Biochemist: The target is a bacterial restriction system protein with an Mrr-like N-terminal domain.

Target sequence: MIDKEPTTVQAAFEILLEEMETEIEVINQSGAKAFAARNYDAARAVLERADQVTTVREKLAALRTEWEKLAPVVSSNGTGAKKNGSHDLSRLQRGIRTRETSYFKPILQVLNQMGGVGDMAEVLERIPKLMKGTLTDVDFEPLATNSEVPRWWNTAQWAQSAMVQAGLLKSDSPRGVWEMTEAGHKLIAEFAS

Starting nanobody: QVQLQESGGGLVQAGGSLRLSCAASGTTDGILVMGWYRQAPGKERELVAGIVSSGSTVYADSVKGRFTISRDNAKNTVYLQMNSLKPEDTAVYYCAVIQLDPDDPDILLLYWGQGTQVTVSS

A model of the two together, with the target as the first chain:
Amino acid sequence: MIDKEPTTVQAAFEILLEEMETEIEVINQSGAKAFAARNYDAARAVLERADQVTTVREKLAALRTEWEKLAPVVSSNGTGAKKNGSHDLSRLQRGIRTRETSYFKPILQVLNQMGGVGDMAEVLERIPKLMKGTLTDVDFEPLATNSEVPRWWNTAQWAQSAMVQAGLLKSDSPRGVWEMTEAGHKLIAEFAS
Amino acid sequence: QVQLQESGGGLVQAGGSLRLSCAASGTTDGILVMGWYRQAPGKERELVAGIVSSGSTVYADSVKGRFTISRDNAKNTVYLQMNSLKPEDTAVYYCAVIQLDPDDPDILLLYWGQGTQVTVSS
Repeated sequence: MIDKEPTTVQAAFEILLEEMETEIEVINQSGAKAFAARNYDAARAVLERADQVTTVREKLAALRTEWEKLAPVVSSNGTGAKKNGSHDLSRLQRGIRTRETSYFKPILQVLNQMGGVGDMAEVLERIPKLMKGTLTDVDFEPLATNSEVPRWWNTAQWAQSAMVQAGLLKSDSPRGVWEMTEAGHKLIAEFAS
Repeated sequence: QVQLQESGGGLVQAGGSLRLSCAASGTTDGILVMGWYRQAPGKERELVAGIVSSGSTVYADSVKGRFTISRDNAKNTVYLQMNSLKPEDTAVYYCAVIQLDPDDPDILLLYWGQGTQVTVSS
């Protein structure tokens, strides 16, 4: 039934989540630089900062879910008039990405086809075909922090992080390797039934 | 959308038992997994136990033999029976549901409860 654009509040959540992910990536790049320069005190401080900001992002994603549980306010307020310049988000807006929750099933499907484990690059290479009807031109725009990769690569990696927290993917995999847990295997078996 | 109502948390002495319940309401068609997670202060959230729609279960190694997950399909309710509780089990326990999106079965939706505190005193 519903063929709708996100509400202003839903759009604001997605914008803020993606901006926080950008901040985390900048922090991560700073940490890698400090580590490469053997400035280990700086690298540890940056790691603590990255962990703190990631925790705040997780709380924001939880608040998004809290917001979505509320009954929609469906009425017009009768104020209808829109003041120029008071809600201008155009300078911050790069279009609204596909939400990370849309990647959960495709990631499980790809990993299942690969025997339950796969290199991140190989998993991501297979994603666009499975998500053909879901990804939009916005998702293929260059990532703000790395113009060599599209925005959907970043979103898929955050989806993987959420799946680790949900216990569907392992938390102790080697860097750049994604692995399903027993729970992930049992979940994907339910798709066949 | 799915709404989750958790209950059963509280304070208990080591060796004691608690039973958590989580009732799912709203649009519950397509629920594939119901599960319990926990997060202790300073630690990451971890899966404690899950049950899929076919009845198969998973457990964290730390709770095997002490905790039992079950579900009542008629009530769309999942239970976690926690026996032989240890101080290490102290955490906020969250119910979660994984559902196929009713509008697009290619999408998985993950819903979290608000959490219920379990405190095990020595």

Structural biologist: Every structure and effect here is computed, not measured.

Biochemist: Numbering sequentially along each chain, is the binder's CDR2 edit S56I harmful or helpful?

Structural biologist: Very harmful, the prediction says. Ser56 hydrogen-bonds to the target's Lys186, which isoleucine's side chain cannot do. No reliable pose emerges, so the cause is uncertain.

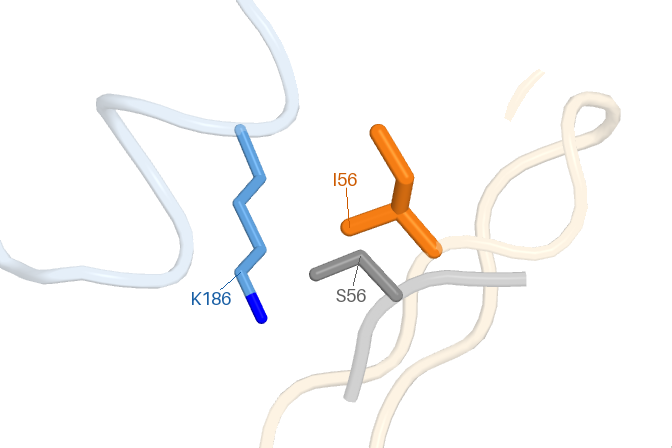
S56I beside target Lys186, with the old side chain gray, the new one orange and target residues blue. Dashes in these pictures mark polar contacts in a single prediction; the text goes by what most predictions agree on, which may be fewer bonds.

Biochemist: What's the outcome of D104N/P105A, in CDR3?

Structural biologist: A predicted improvement, giving a new running best. Binder residue 104 makes no lasting contact either way, Ala105 keeps proline's backbone hydrogen bond to target Lys105, and binder Asp106 loses its salt bridge. That doesn't explain the gain, and neither edit can be credited alone.

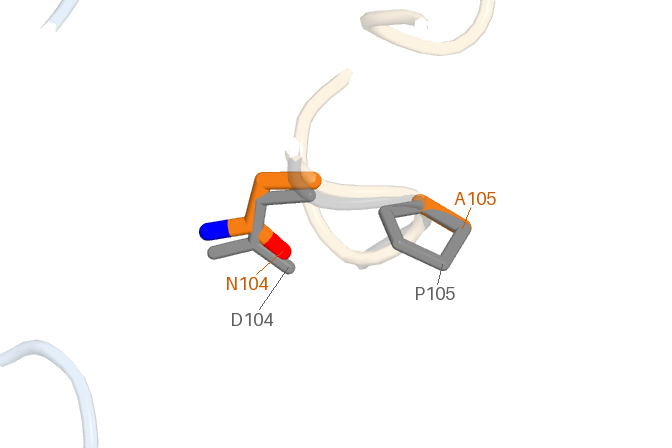
D104N/P105A, with no target residue near enough to draw.

Biochemist: Does adding L100E make a stronger binder?

Structural biologist: Yes, stronger as modelled, and it carries forward. In CDR3, Leu100 rests against target Phe191, whereas glutamate forms a salt bridge with target Lys105. Pairing the charge that Asp106 has released plausibly helps. Binder Ile107 also gains contact with target Thr101.

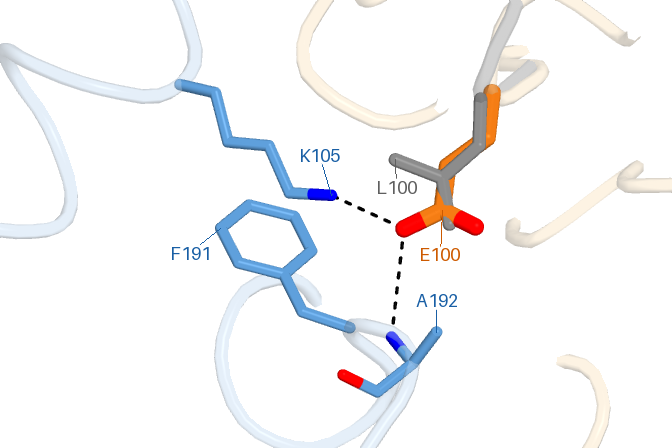
L100E with target Lys105, Phe191 and Ala192.

Biochemist: Could S56P/L108P boost binding?

Structural biologist: No, it is expected to reduce binding sharply. Binder Leu108, in CDR3, normally nestles against target Phe104, Lys105 and Phe191, while Ser56 bonds to target Lys186. Prolines could disturb either loop, but without a trustworthy pose that is conjecture.

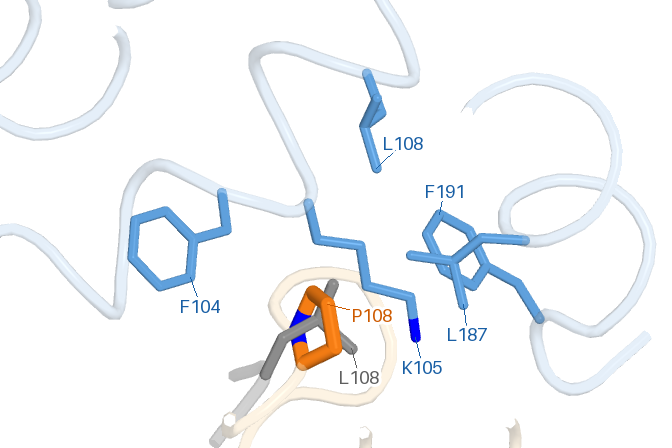
L108P, laid onto the earlier design's pose, with target Phe104, Lys105 and Phe191.

Biochemist: Is L32N, in CDR1, harmful or helpful?

Structural biologist: Strongly harmful, by prediction. Leu32 lies against the target's Leu187, Glu190 and Phe191, and asparagine keeps only Phe191. A small polar amide probably covers this largely greasy patch poorly.

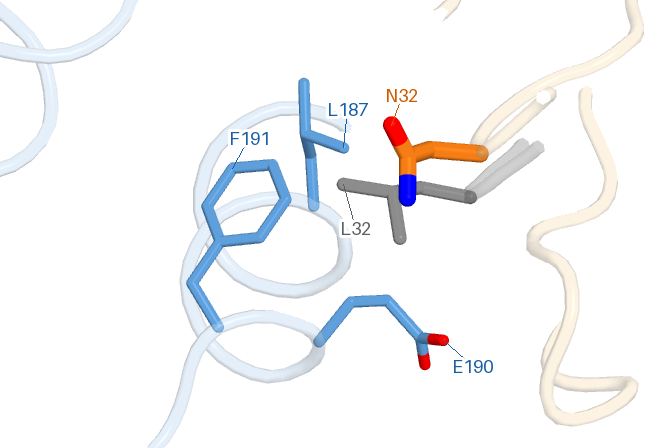
L32N with target Leu187, Glu190 and Phe191.

Biochemist: What comes of S54N/D106N?

Structural biologist: A large predicted reduction, with no dependable pose. Binder Ser54 hydrogen-bonds to target Glu190 through both backbone and side chain, while binder Asp106 only grazes the target. I suspect the serine matters more, but this step cannot separate them.

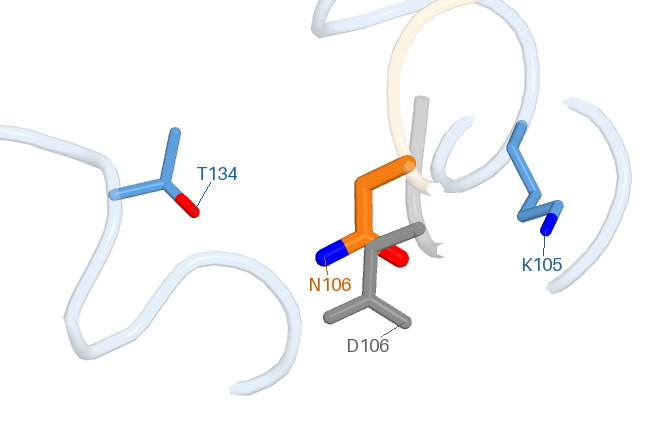
D106N with target Lys105 and Thr134.

Biochemist: Is the L110W variant stronger than the running best?

Structural biologist: No, far weaker in the prediction. Leu110, in CDR3, merely brushes target Ala166, whereas tryptophan presses against the target's Phe104, Ala166 and Leu168. The added contact doesn't explain the loss, though the bulky ring may fit awkwardly.

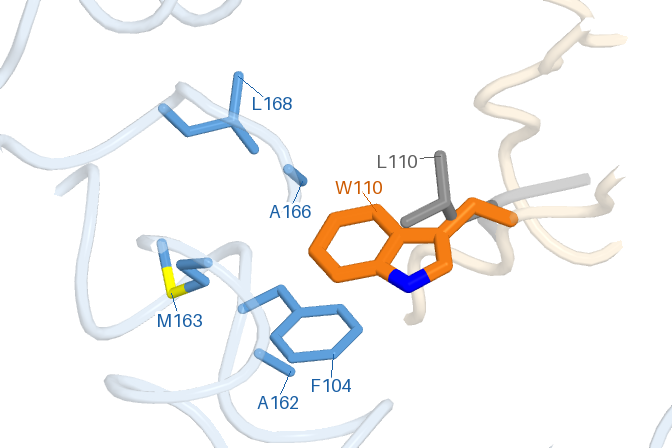
L110W with target Phe104, Ala166 and Leu168.

Biochemist: Could S56P/L108W strengthen binding?

Structural biologist: No, the model suggests it weakens it. Tryptophan keeps leucine's partners and adds the target's Leu108 and Leu187, while Pro56 touches target Lys186 without a hydrogen bond. Binder Ser53 and the Ser54 backbone lose their bonds to target Glu190, which may outweigh the extra packing. Either edit could be responsible.

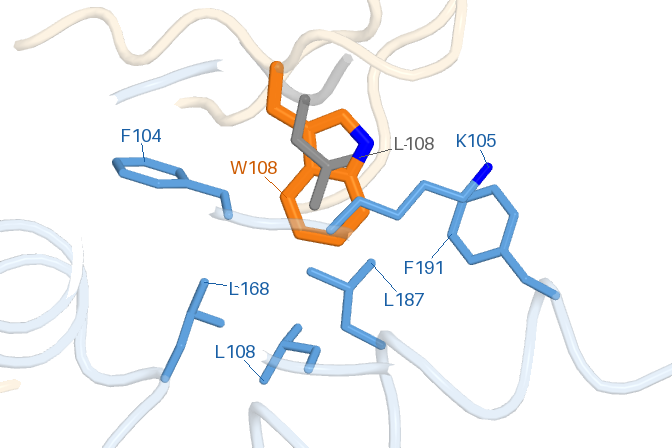
L108W with target Phe104, Lys105, Leu108, Leu187 and Phe191.

Biochemist: Does S54H/L108N harm or help?

Structural biologist: It does severe harm, as computed, and leaves no credible pose. It replaces both a serine bonded to target Glu190 and a leucine lying against the target's aromatic rings, so either loss might suffice.

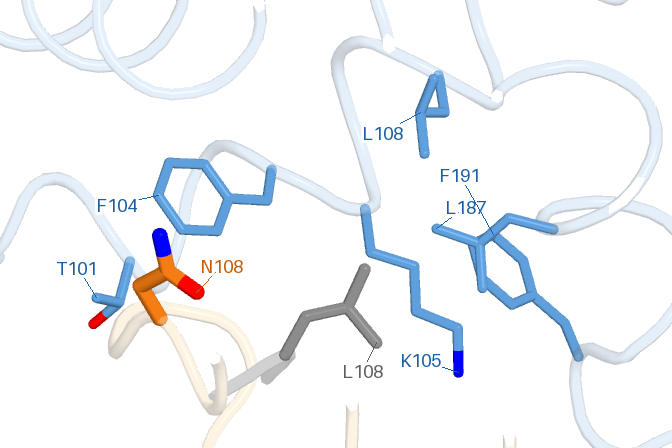
L108N, laid onto the earlier design's pose, with target Phe104, Lys105 and Phe191.

Biochemist: What's the outcome of V52N, in CDR2?

Structural biologist: No meaningful predicted shift, so valine stays. It sits against target Lys186 and Glu190. Asparagine instead hydrogen-bonds to the target backbone at Lys186 and Leu187, but binder Ser53 and the Ser54 backbone let go of Glu190. Gains and losses seem to cancel.

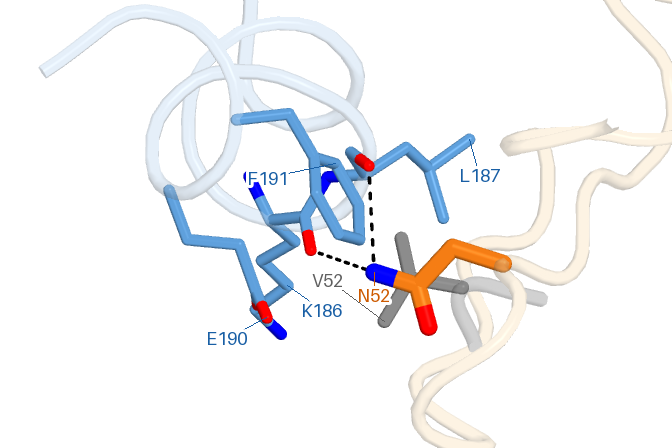
V52N with target Lys186, Leu187, Glu190 and Phe191.

Biochemist: Is the N104Y variant a stronger binder?

Structural biologist: No, it is predicted to be much weaker. Binder Asn104 has no stable partner, and tyrosine only skims target Lys4. Binder Ala105 and Ser56 lose their hydrogen bonds to the target, although Asp106 regains its salt bridge. The ring may act indirectly, by reshaping CDR3.

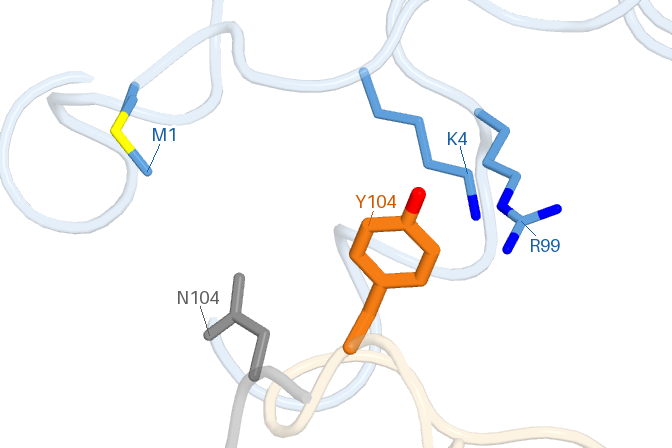
N104Y with target Met1, Lys4 and Arg99.

Biochemist: Could L32K improve binding?

Structural biologist: No, predicted binding falls. Like asparagine, lysine keeps target Phe191 but loses Leu187 and Glu190, and it forms no salt bridge with that glutamate. Both results suggest this spot favors a hydrophobic side chain.

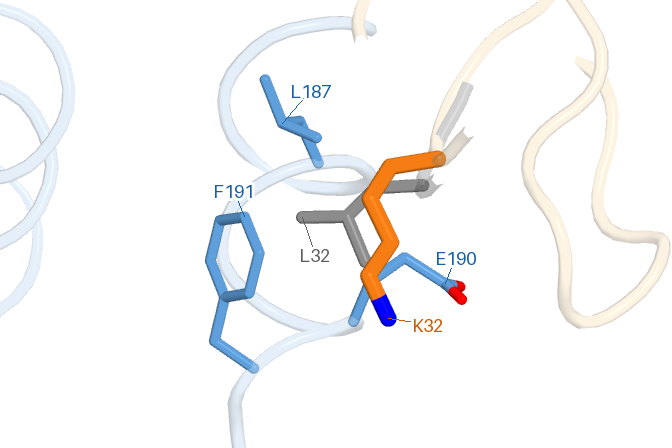
L32K with target Leu187, Glu190 and Phe191.

Biochemist: Is V33F, in CDR1, harmful or helpful?

Structural biologist: Helpful, according to the model, and it joins the running best. Val33 leans on target Leu187, yet phenylalanine makes only glancing contact with that residue and target Ala183. The contacts leave this gain unexplained.

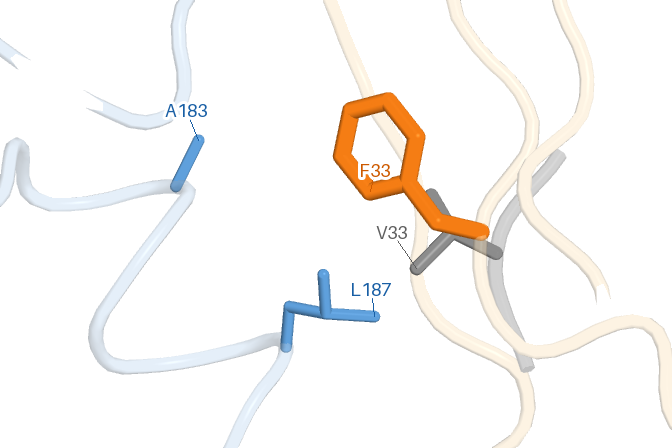
V33F with target Ala183 and Leu187.

Biochemist: What comes of D103R, in CDR3?

Structural biologist: No real predicted change, and it isn't kept. Asp103 hardly reaches the target's Met1 and Lys4, and arginine finds no consistent partner. Reversing a charge this peripheral apparently matters little.

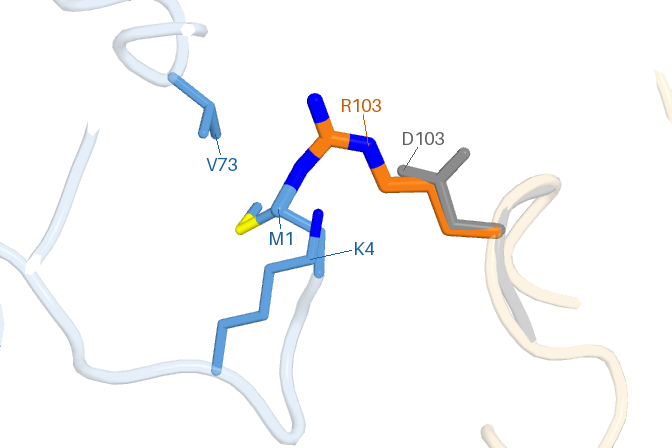
D103R with target Met1, Lys4 and Val73.

Biochemist: Does S56A/I98T bind more strongly than the running best?

Structural biologist: No, far more weakly as modelled. Ile98, in CDR3, sits against target Leu168 and Leu187, while binder Ser56 by now only brushes target Lys186. In the variant the pose shifts, with Thr98 bonding to the target's Met114 backbone and Ala56 grazing target Val177. Losing a hydrophobic anchor could explain that, but neither edit is isolated.

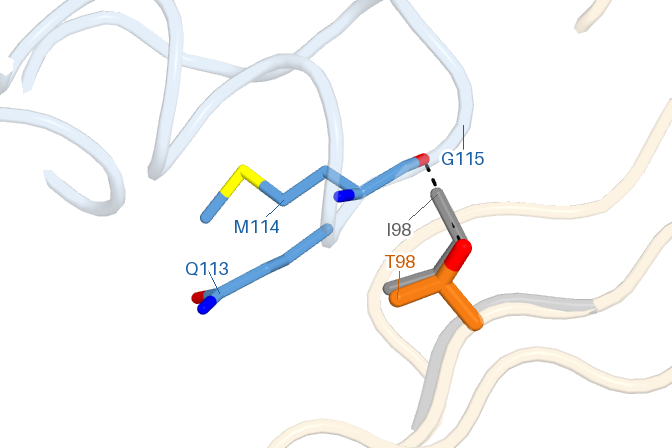
I98T, with the old binder laid onto the new pose, beside target Gln113, Met114 and Gly115.

Biochemist: Could L108G boost binding?

Structural biologist: No, it is expected to reduce it. Glycine has scant contact with target Phe104 and Phe191, where leucine fits closely. Binder Glu100 also loses its salt bridge to target Lys105, which binder Asp106 takes over. Made alone, this edit suggests that the leucine itself contributes.

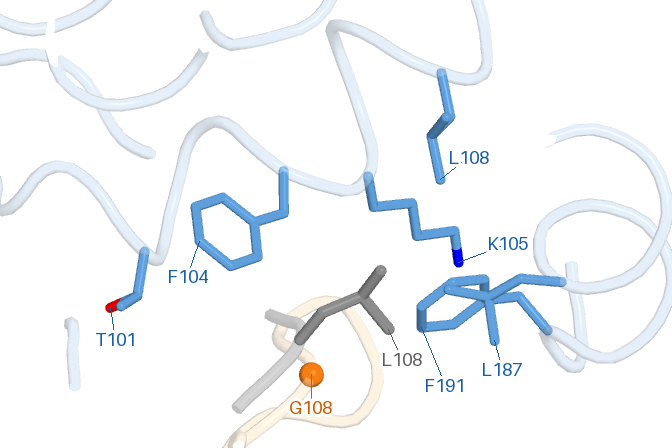
L108G with target Phe104, Lys105 and Phe191.

Biochemist: Which design comes out best overall?

Structural biologist: The one carrying V33F/L100E/D104N/P105A, predicted to bind far better than the start, with a confidently modelled interface.

Final sequence: QVQLQESGGGLVQAGGSLRLSCAASGTTDGILFMGWYRQAPGKERELVAGIVSSGSTVYADSVKGRFTISRDNAKNTVYLQMNSLKPEDTAVYYCAVIQEDPDNADILLLYWGQGTQVTVSS

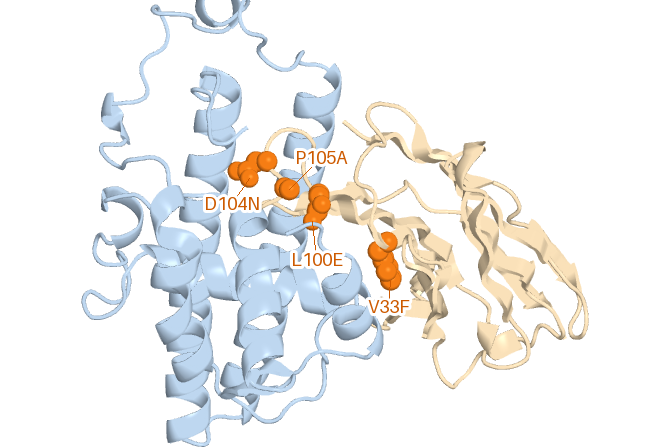
The final complex, with the target pale blue, the binder pale orange and side chains that differ from the start as orange spheres.

Biochemist: So what does this target want from a binder?

Structural biologist: The predictions favor hydrophobic side chains over the target's Phe104, Leu168, Leu187 and Phe191, supplied by binder Leu32, Ile98 and Leu108. Beside them, they favor an acid at binder position 100 for target Lys105, and small hydrogen-bonding residues, Ser53 and Ser54, for target Glu190. Binder Tyr37 bonds to the target's Ala166 backbone and binder Val58 rests on the helix bearing Lys186, though neither is varied here. Phe33 and the Asn104/Ala105 pair are favored for unclear reasons.

They disfavor asparagine or lysine at binder position 32, glycine at 108, isoleucine at 56, tyrosine at 104 and tryptophan at 110. Paired edits that disturb the hydrophobic anchors or CDR2 serines also fare poorly, and extra contact alone does not ensure better predicted binding.